Tuning a minibinder against a Spirosoma gamma-glutamylcyclotransferase

The starting design was a 66-residue minibinder that laid two helices against its target, a gamma-glutamylcyclotransferase from Spirosoma. The structures and binding effects described here, however plausible, are computed predictions and were not measured.

Target: MGSRPTHLFVYGTLRVTFTNPAAVQLRQVCQYVGEGLMPGRLYDLGDYPGAIHLPTAHALVHGSVYALLTAPDALLATLDSYEGVNTPPDPADEYRRESVLISLPNQRIDCWVYLYNQAITDQHCIEAGDYVQYLEA

Starting binder: QRRRRRRRRARMEIFFAGLEELGVKDREELAKALEAIPEFFDEQDDEDISPEEIRARVREIVEELQ

Backbone model:
């Protein structure tokens, strides 16, 4: 039997260090597990980033991992609305939600991830793959 | 679609701020409050939803949790 992820990996403005209300509420509904890495590349989309998953790439995207606890389906529906993800998936959606294997220091966890769903053309690549580091510079 | 998503995000931040200001800290209560978000923000004219309408909806939801 295939299992649904019980965790969420966020690489943008919902990471554990952010203080916007959405990030604060996410931390209260979920259990923060730790920082994780996804093979891929990270792009600056203006006010927030987008990532693509590249399973065989050397480049890594940094993010925060949360365990989904109470009412995980309700939380995912809220996050889908927040990210503009339609059911069924729409090619025009800016993000899509997929299960991705995320690496933490002592384990690997399947996580829900909101991946950028449009073509990468001239978006600025955040070479270090770390949105928090990027905003500090 | 991108502009609409950006405006929805901003309005959802106002909603989350309202929950925080009203002191919703219990995980189960918060999860119930969050269930109302997709329905409220999936309306056709979410660009017409004022900050005051959002705050009023948040107060309504919190009162129902009590």
């Amino acid at each position: 039997m295939g299992s649904r992820p019980t965790h969420l990996f966020v690489y943008g403005t919902l990471r554990v260090t952010f203080t916007n209300p959405a990030a604060v509420q996410l931390r209260q509904v979920c259990q923060y597990v730790g920082e994780g890495l996804m093979p891929g590349r990270l792009y600056d989309l203006g006010d927030y980033p987008g990532a693509i998953h590249l399973p065989t790439a050397h480049a890594l995207v940094h993010g925060s991992v949360y365990a989904l606890l109470t009412a995980p389906d309700a939380l995912l529906a809220t996050l889908d609305s927040y990210e503009g993800v339609n059911t069924p998936p729409d090619p025009a959606d800016e993000y899509r939600r997929e299960s991705v294997l995320i690496s933490l220091p002592n384990q690997r966890i399947d996580c829900w991830v909101y991946l950028y769903n449009q073509a990468i053309t001239d978006q600025h690549c955040i070479e270090a793959g770390d949105y928090v580091q990027y905003l500090e510079a | 679609q991108r502009r609409r998503r950006r405006r929805r995000r901003a309005r959802m931040e106002i909603f989350f701020a309202g929950l925080e200001e009203l002191g919703v800290k219990d995980r189960e209560e918060l999860a119930k409050a969050l269930e109302a978000i997709p329905e409220f923000f999936d309306e056709q004219d979410d660009e017409d939803i004022s900050p005051e309408e959002i705050r009023a909806r948040v107060r309504e939801i919190v009162e129902e949790l009590q």

The binder's first helix began with a run of arginines, which faced the target's Asp47, Tyr48, Glu83 and Glu94. Farther along, its Arg9, Met12, Glu13 and Phe16 gathered around target Tyr82. The second helix covered a less polar patch formed by the target's Val29, Thr70, Ala74 and Thr78. This design was the first running best, and each step added substitutions to the running best of the moment.

In the first step, R9E/M12V made the binder a worse one in the prediction. The binder's Arg9 had lain against target Tyr48 and Tyr82, while glutamate reached only Tyr82, with a hydrogen bond. The shorter Val12 lost target Ser81. Reduced reach may have mattered, as may a negative charge near target Glu83.

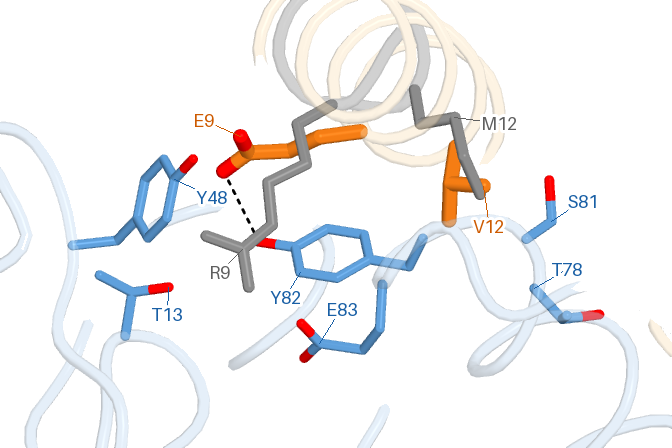
R9E/M12V near target Tyr48, Ser81 and Tyr82, with old side chains in gray, new ones in orange and target residues in blue. In every panel, a dashed line is a polar contact in that particular model; the text goes by what most predictions agree on, which may be fewer bonds.

Given R2E/M12I/E13G/E28N, the variant was expected to fall far short of the running best. The binder's Glu13 had hydrogen-bonded to target Asn20, Tyr82 and the Ala22 backbone, and glycine offered no side chain for the job. Reversing the charge at binder position 2 also removed a salt bridge to target Glu94. Ile12 kept methionine's partners, while Asn28 only grazed target Thr70.

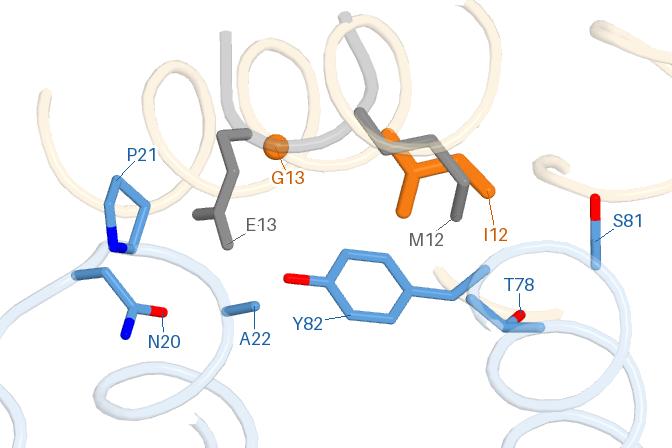
E13G and M12I beside target Asn20, Ala22, Ser81 and Tyr82.

With E13D/P38V, the binder was predicted to bind far worse. Aspartate kept the charge but, being a carbon shorter, made none of glutamate's hydrogen bonds. The binder's Val38 met target Ala77 and Thr78 as proline had, so position 13 seemed the likelier cause.

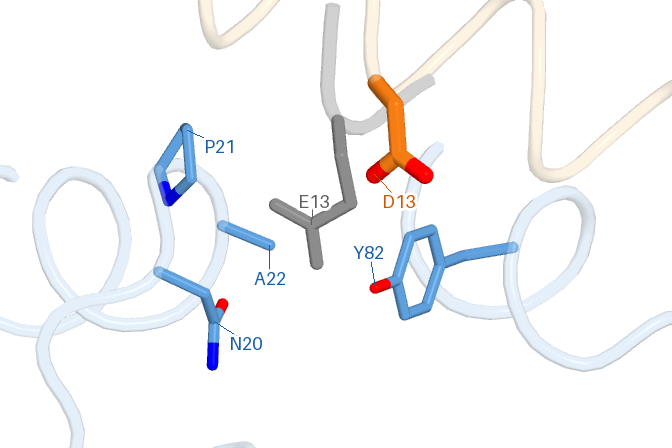
E13D with target Asn20, Pro21, Ala22 and Tyr82.

What M12L/L30I did, basically, was leave modelled binding about as it was. The binder's Leu12 took over methionine's place on target Ser81 and Tyr82, and Ile30 held target Gln28 and Val29 while losing Gln25. These mild hydrophobic swaps were not kept.

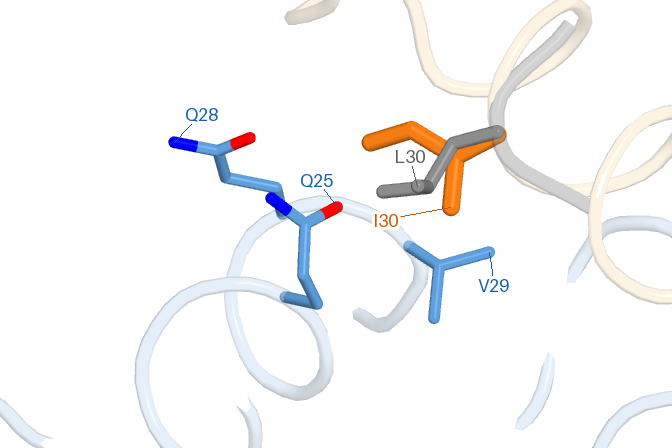
L30I facing target Gln25, Gln28 and Val29.

Next, E13D/I37M weakened predicted binding. This time the binder's Asp13 did hydrogen-bond to target Tyr82, but it still missed Asn20 and Ala22, again suggesting too short a reach. Binder Met37 only brushed target Thr78, where isoleucine had sat snugly.

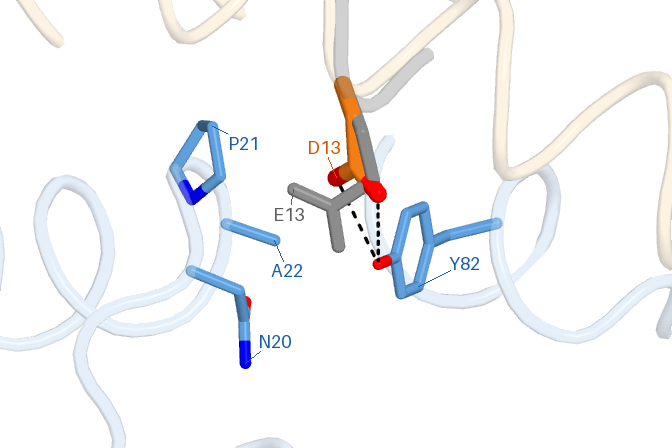
E13D near target Asn20, Ala22 and Tyr82.

Given M12L/A31I, the design was expected to surpass the running best, and it took that place. The binder's Leu12 again matched methionine's contacts, while Ile31 traded alanine's contact with target Thr70 for light touches on Val29, Ala71 and Ala74. Elsewhere, binder Arg27 shifted its hydrogen bonding from the backbone of target Gln28 to that of Leu68 and Thr70. The second helix may have settled differently, but the contacts gave no clear explanation.

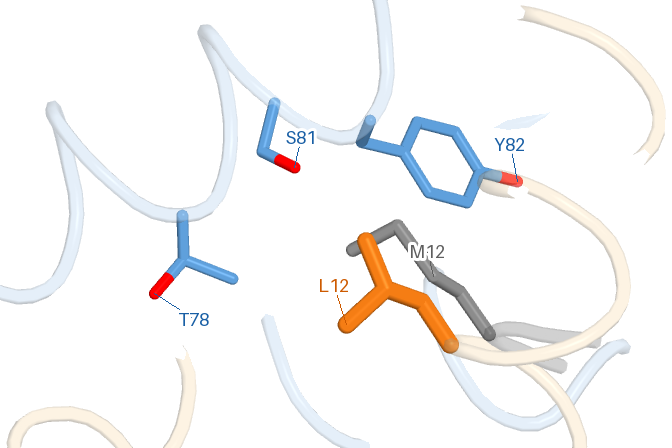
M12L beside target Thr78, Ser81 and Tyr82.

If given E13K/L34T, the binder would likely bind far worse. No reliable placement on the target emerged, so the new contacts were unknown. Lysine reversed the charge of the binder's well-connected Glu13, and threonine replaced a leucine that had rested on target Leu75.

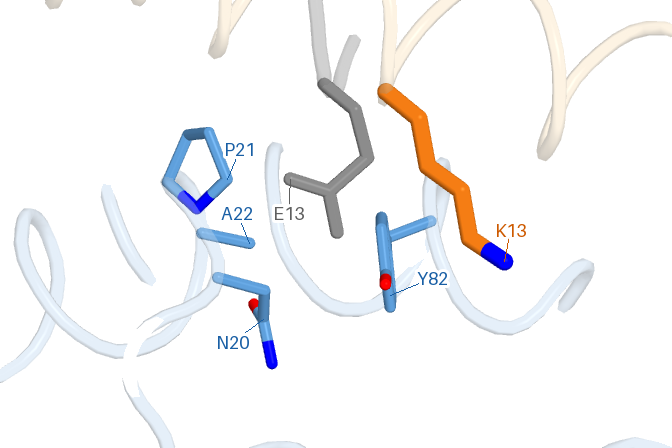
E13K at the site of target Asn20, Ala22 and Tyr82.

The effect of R5Q/A17E/L34Y/I37E was to leave computed binding roughly unchanged, and the set was dropped. The binder's Gln5 gave up arginine's salt bridges to target Glu83 and Glu94 and its hold on Tyr48, while Glu17 and Glu37 made only glancing contact. Binder Tyr34, however, hydrogen-bonded to target Gln25 and lay against Ala74 and Leu75. That may have offset the losses, or Arg5 may have mattered less than it appeared to.

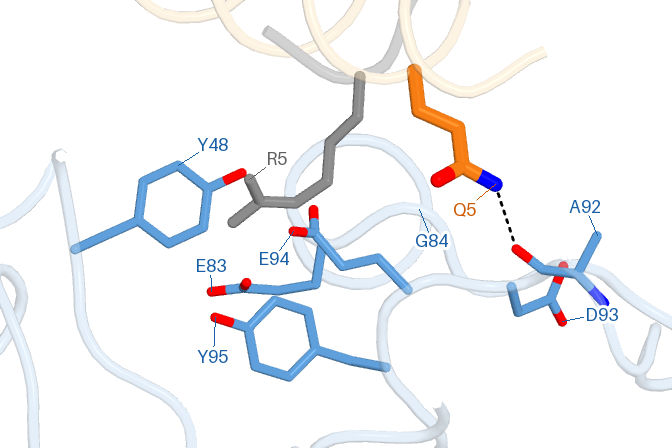
R5Q among target Tyr48, Glu83, Glu94 and Tyr95.

E13R/V24P/L30Q/I31V made the binder far worse in the prediction, with no trustworthy bound arrangement. It put a positive charge at binder position 13 again, and a polar glutamine where Leu30 had met target Gln28 and Val29. With a new loop proline and a smaller residue 31 as well, the cause could not be isolated.

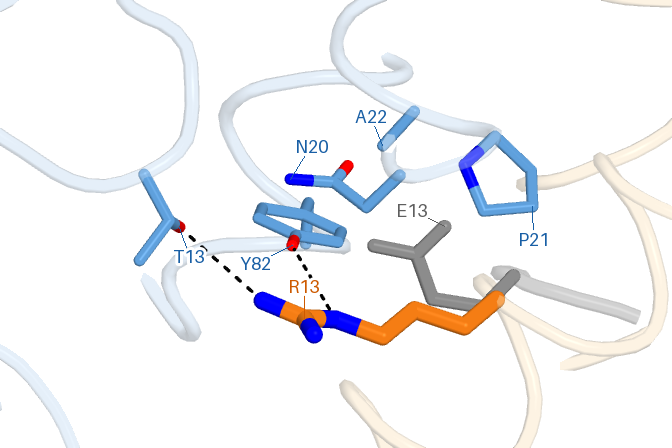
E13R near target Thr13, Asn20, Ala22 and Tyr82.

Given R6A/L12Y, the variant was expected to trail the running best by a wide margin. Alanine erased the salt bridge from the binder's Arg6 to target Asp47. Binder Tyr12 actually added contact with target Thr78 and a hydrogen bond to Ser81, so either the lost charge pair outweighed these or the bulky ring sat badly.

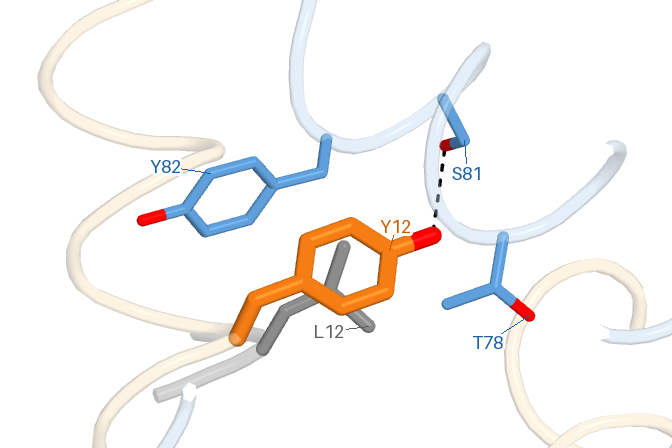
L12Y against target Thr78, Ser81 and Tyr82.

With E13H/F16N, the binder was predicted to bind far worse, and it could not be placed with confidence. Besides losing Glu13's carboxylate, it lost the Phe16 ring that had covered target Pro21, Ala22, Gln25 and Thr78. A small, polar asparagine was probably a poor substitute on that surface.

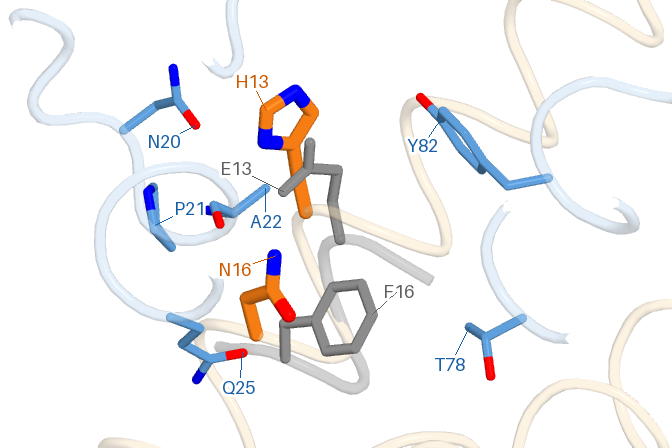
E13H/F16N with target Asn20, Pro21, Ala22, Gln25, Thr78 and Tyr82.

What Q1R/L30F did was reduce predicted binding. The binder's Gln1 had touched target Ala92 and hydrogen-bonded to Asp93, whereas arginine found no lasting partner. Binder Phe30 exchanged target Gln28 for Gln25, and nearby binder Arg27 came off target Val29, perhaps crowded by the ring.

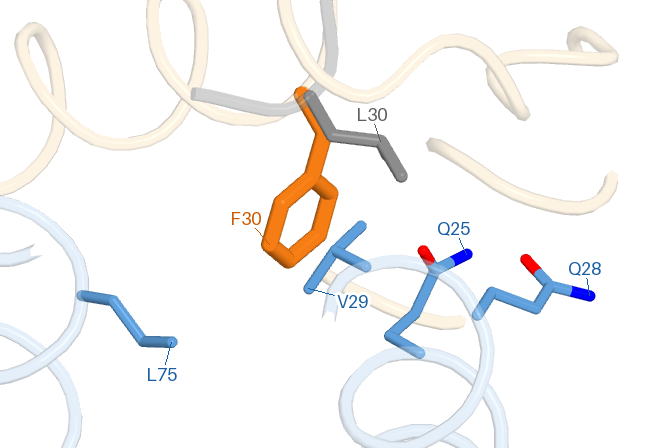
L30F beside target Gln25, Gln28, Val29 and Leu75.

R8E/R9H/E13H/E35A left the binder far weaker in the modelling, without a dependable binding position. The binder's Arg9 and Glu13 had both hydrogen-bonded to target Tyr82, and histidines probably lacked the reach and charge to replace them. Binder Arg8, which had leaned on target Ser81, also had its charge reversed, while Glu35 had little contact to lose.

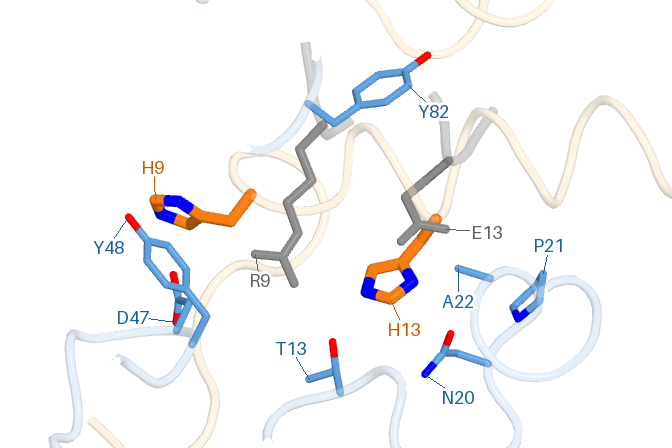
E13H and R9H around target Thr13, Asn20, Tyr48 and Tyr82.

Given L34M/P38V, the design was expected to outdo the running best, and both substitutions were carried forward. The binder's Leu34 had met only target Leu75, but flexible methionine also reached Val29 and Thr78. Binder Pro38 had by now lost steady contact, and valine settled on target Ala77 and Thr78. Fuller hydrophobic coverage plausibly explained the gain, which came even though binder Glu13 lost its hydrogen bonds to target Asn20 and Ala22.

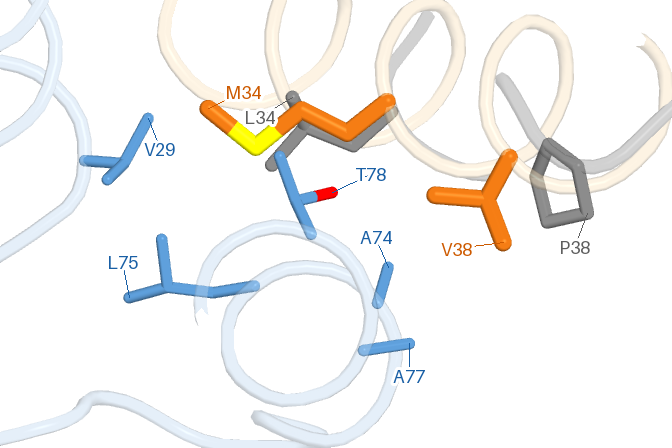
L34M/P38V along target Val29, Leu75, Ala77 and Thr78.

If given R9E/R27K, the binder would likely bind far worse. Its Arg9 had hydrogen-bonded to target Thr13 and Tyr82 and lain against Tyr48, while glutamate only skimmed the tyrosines. Binder Lys27 touched target Gln28 in place of Val29 and Leu69. The echo of the first step pointed toward position 9, though neither step tested it alone.

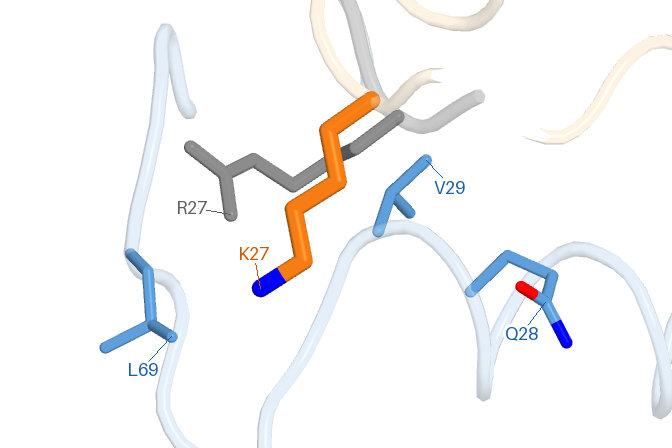
R27K near target Gln28, Val29 and Leu69.

What R27P/L30A/E35L/I49L did was boost predicted binding, giving a new running best. The binder's Pro27 sat on target Val29 and Thr70, where arginine had met Val29 and Leu69. Binder Ala30 largely withdrew from the target, Leu35 replaced a charged side chain on target Ala74, and position 49 stayed outside the interface. Binder Glu13 also regained its hydrogen bond to target Asn20. A compact, less charged helix face may have suited this patch, though no one substitution could be credited.

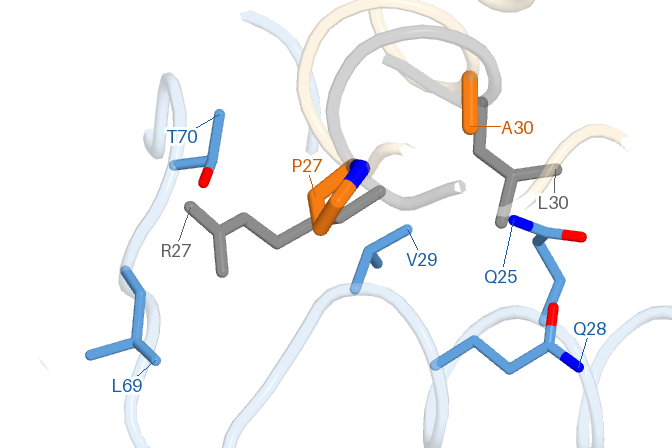
R27P/L30A facing target Gln25, Val29, Leu69 and Thr70.

That design was the best overall, with far better predicted binding than the start and a confidently modelled interface. It carried M12L/R27P/L30A/A31I/L34M/E35L/P38V/I49L.

Final binder: QRRRRRRRRARLEIFFAGLEELGVKDPEEAIKAMLAIVEFFDEQDDEDLSPEEIRARVREIVEELQ

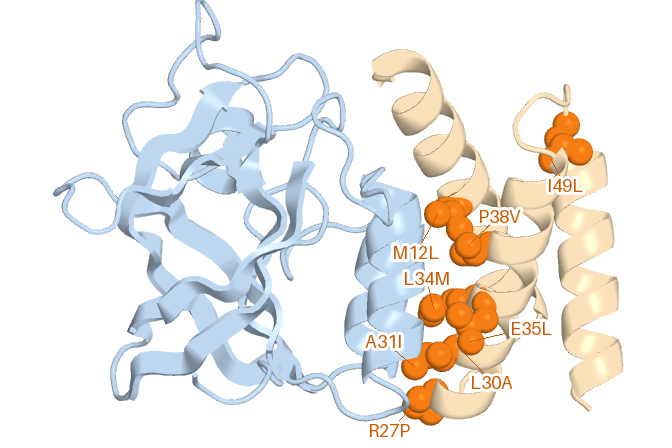
The final complex, with the target in pale blue, the binder in pale orange and side chains that differ from the start as orange spheres.

For this target, the predictions favor a charged first helix and a hydrophobic second one. The clearest preferences were the binder's Glu13, spanning target Asn20, Ala22 and Tyr82, and its Arg9, reaching target Thr13, Tyr48, Tyr82 and Glu83. Every variant that replaced either did worse, though always alongside other substitutions. Binder arginines at 2, 5 and 6 complemented the target's Asp47, Glu83 and Glu94, although Arg5 could be replaced in one combination. A medium aliphatic residue suited binder position 12, and phenylalanine at 16 covered target Pro21 and Ala22.

On the second helix, the predictions favor nonpolar side chains at binder positions 27, 31, 34, 35 and 38, spread over the target from Val29 and Thr70 to Thr78, with alanine sufficient at 30. They argue against shortening or reversing the charge of residue 13 and against an acid at 9. More tentatively, they discourage removing Arg2 or Arg6, putting a small polar residue at 16 or 34, and adding aromatic bulk at 12 or 30.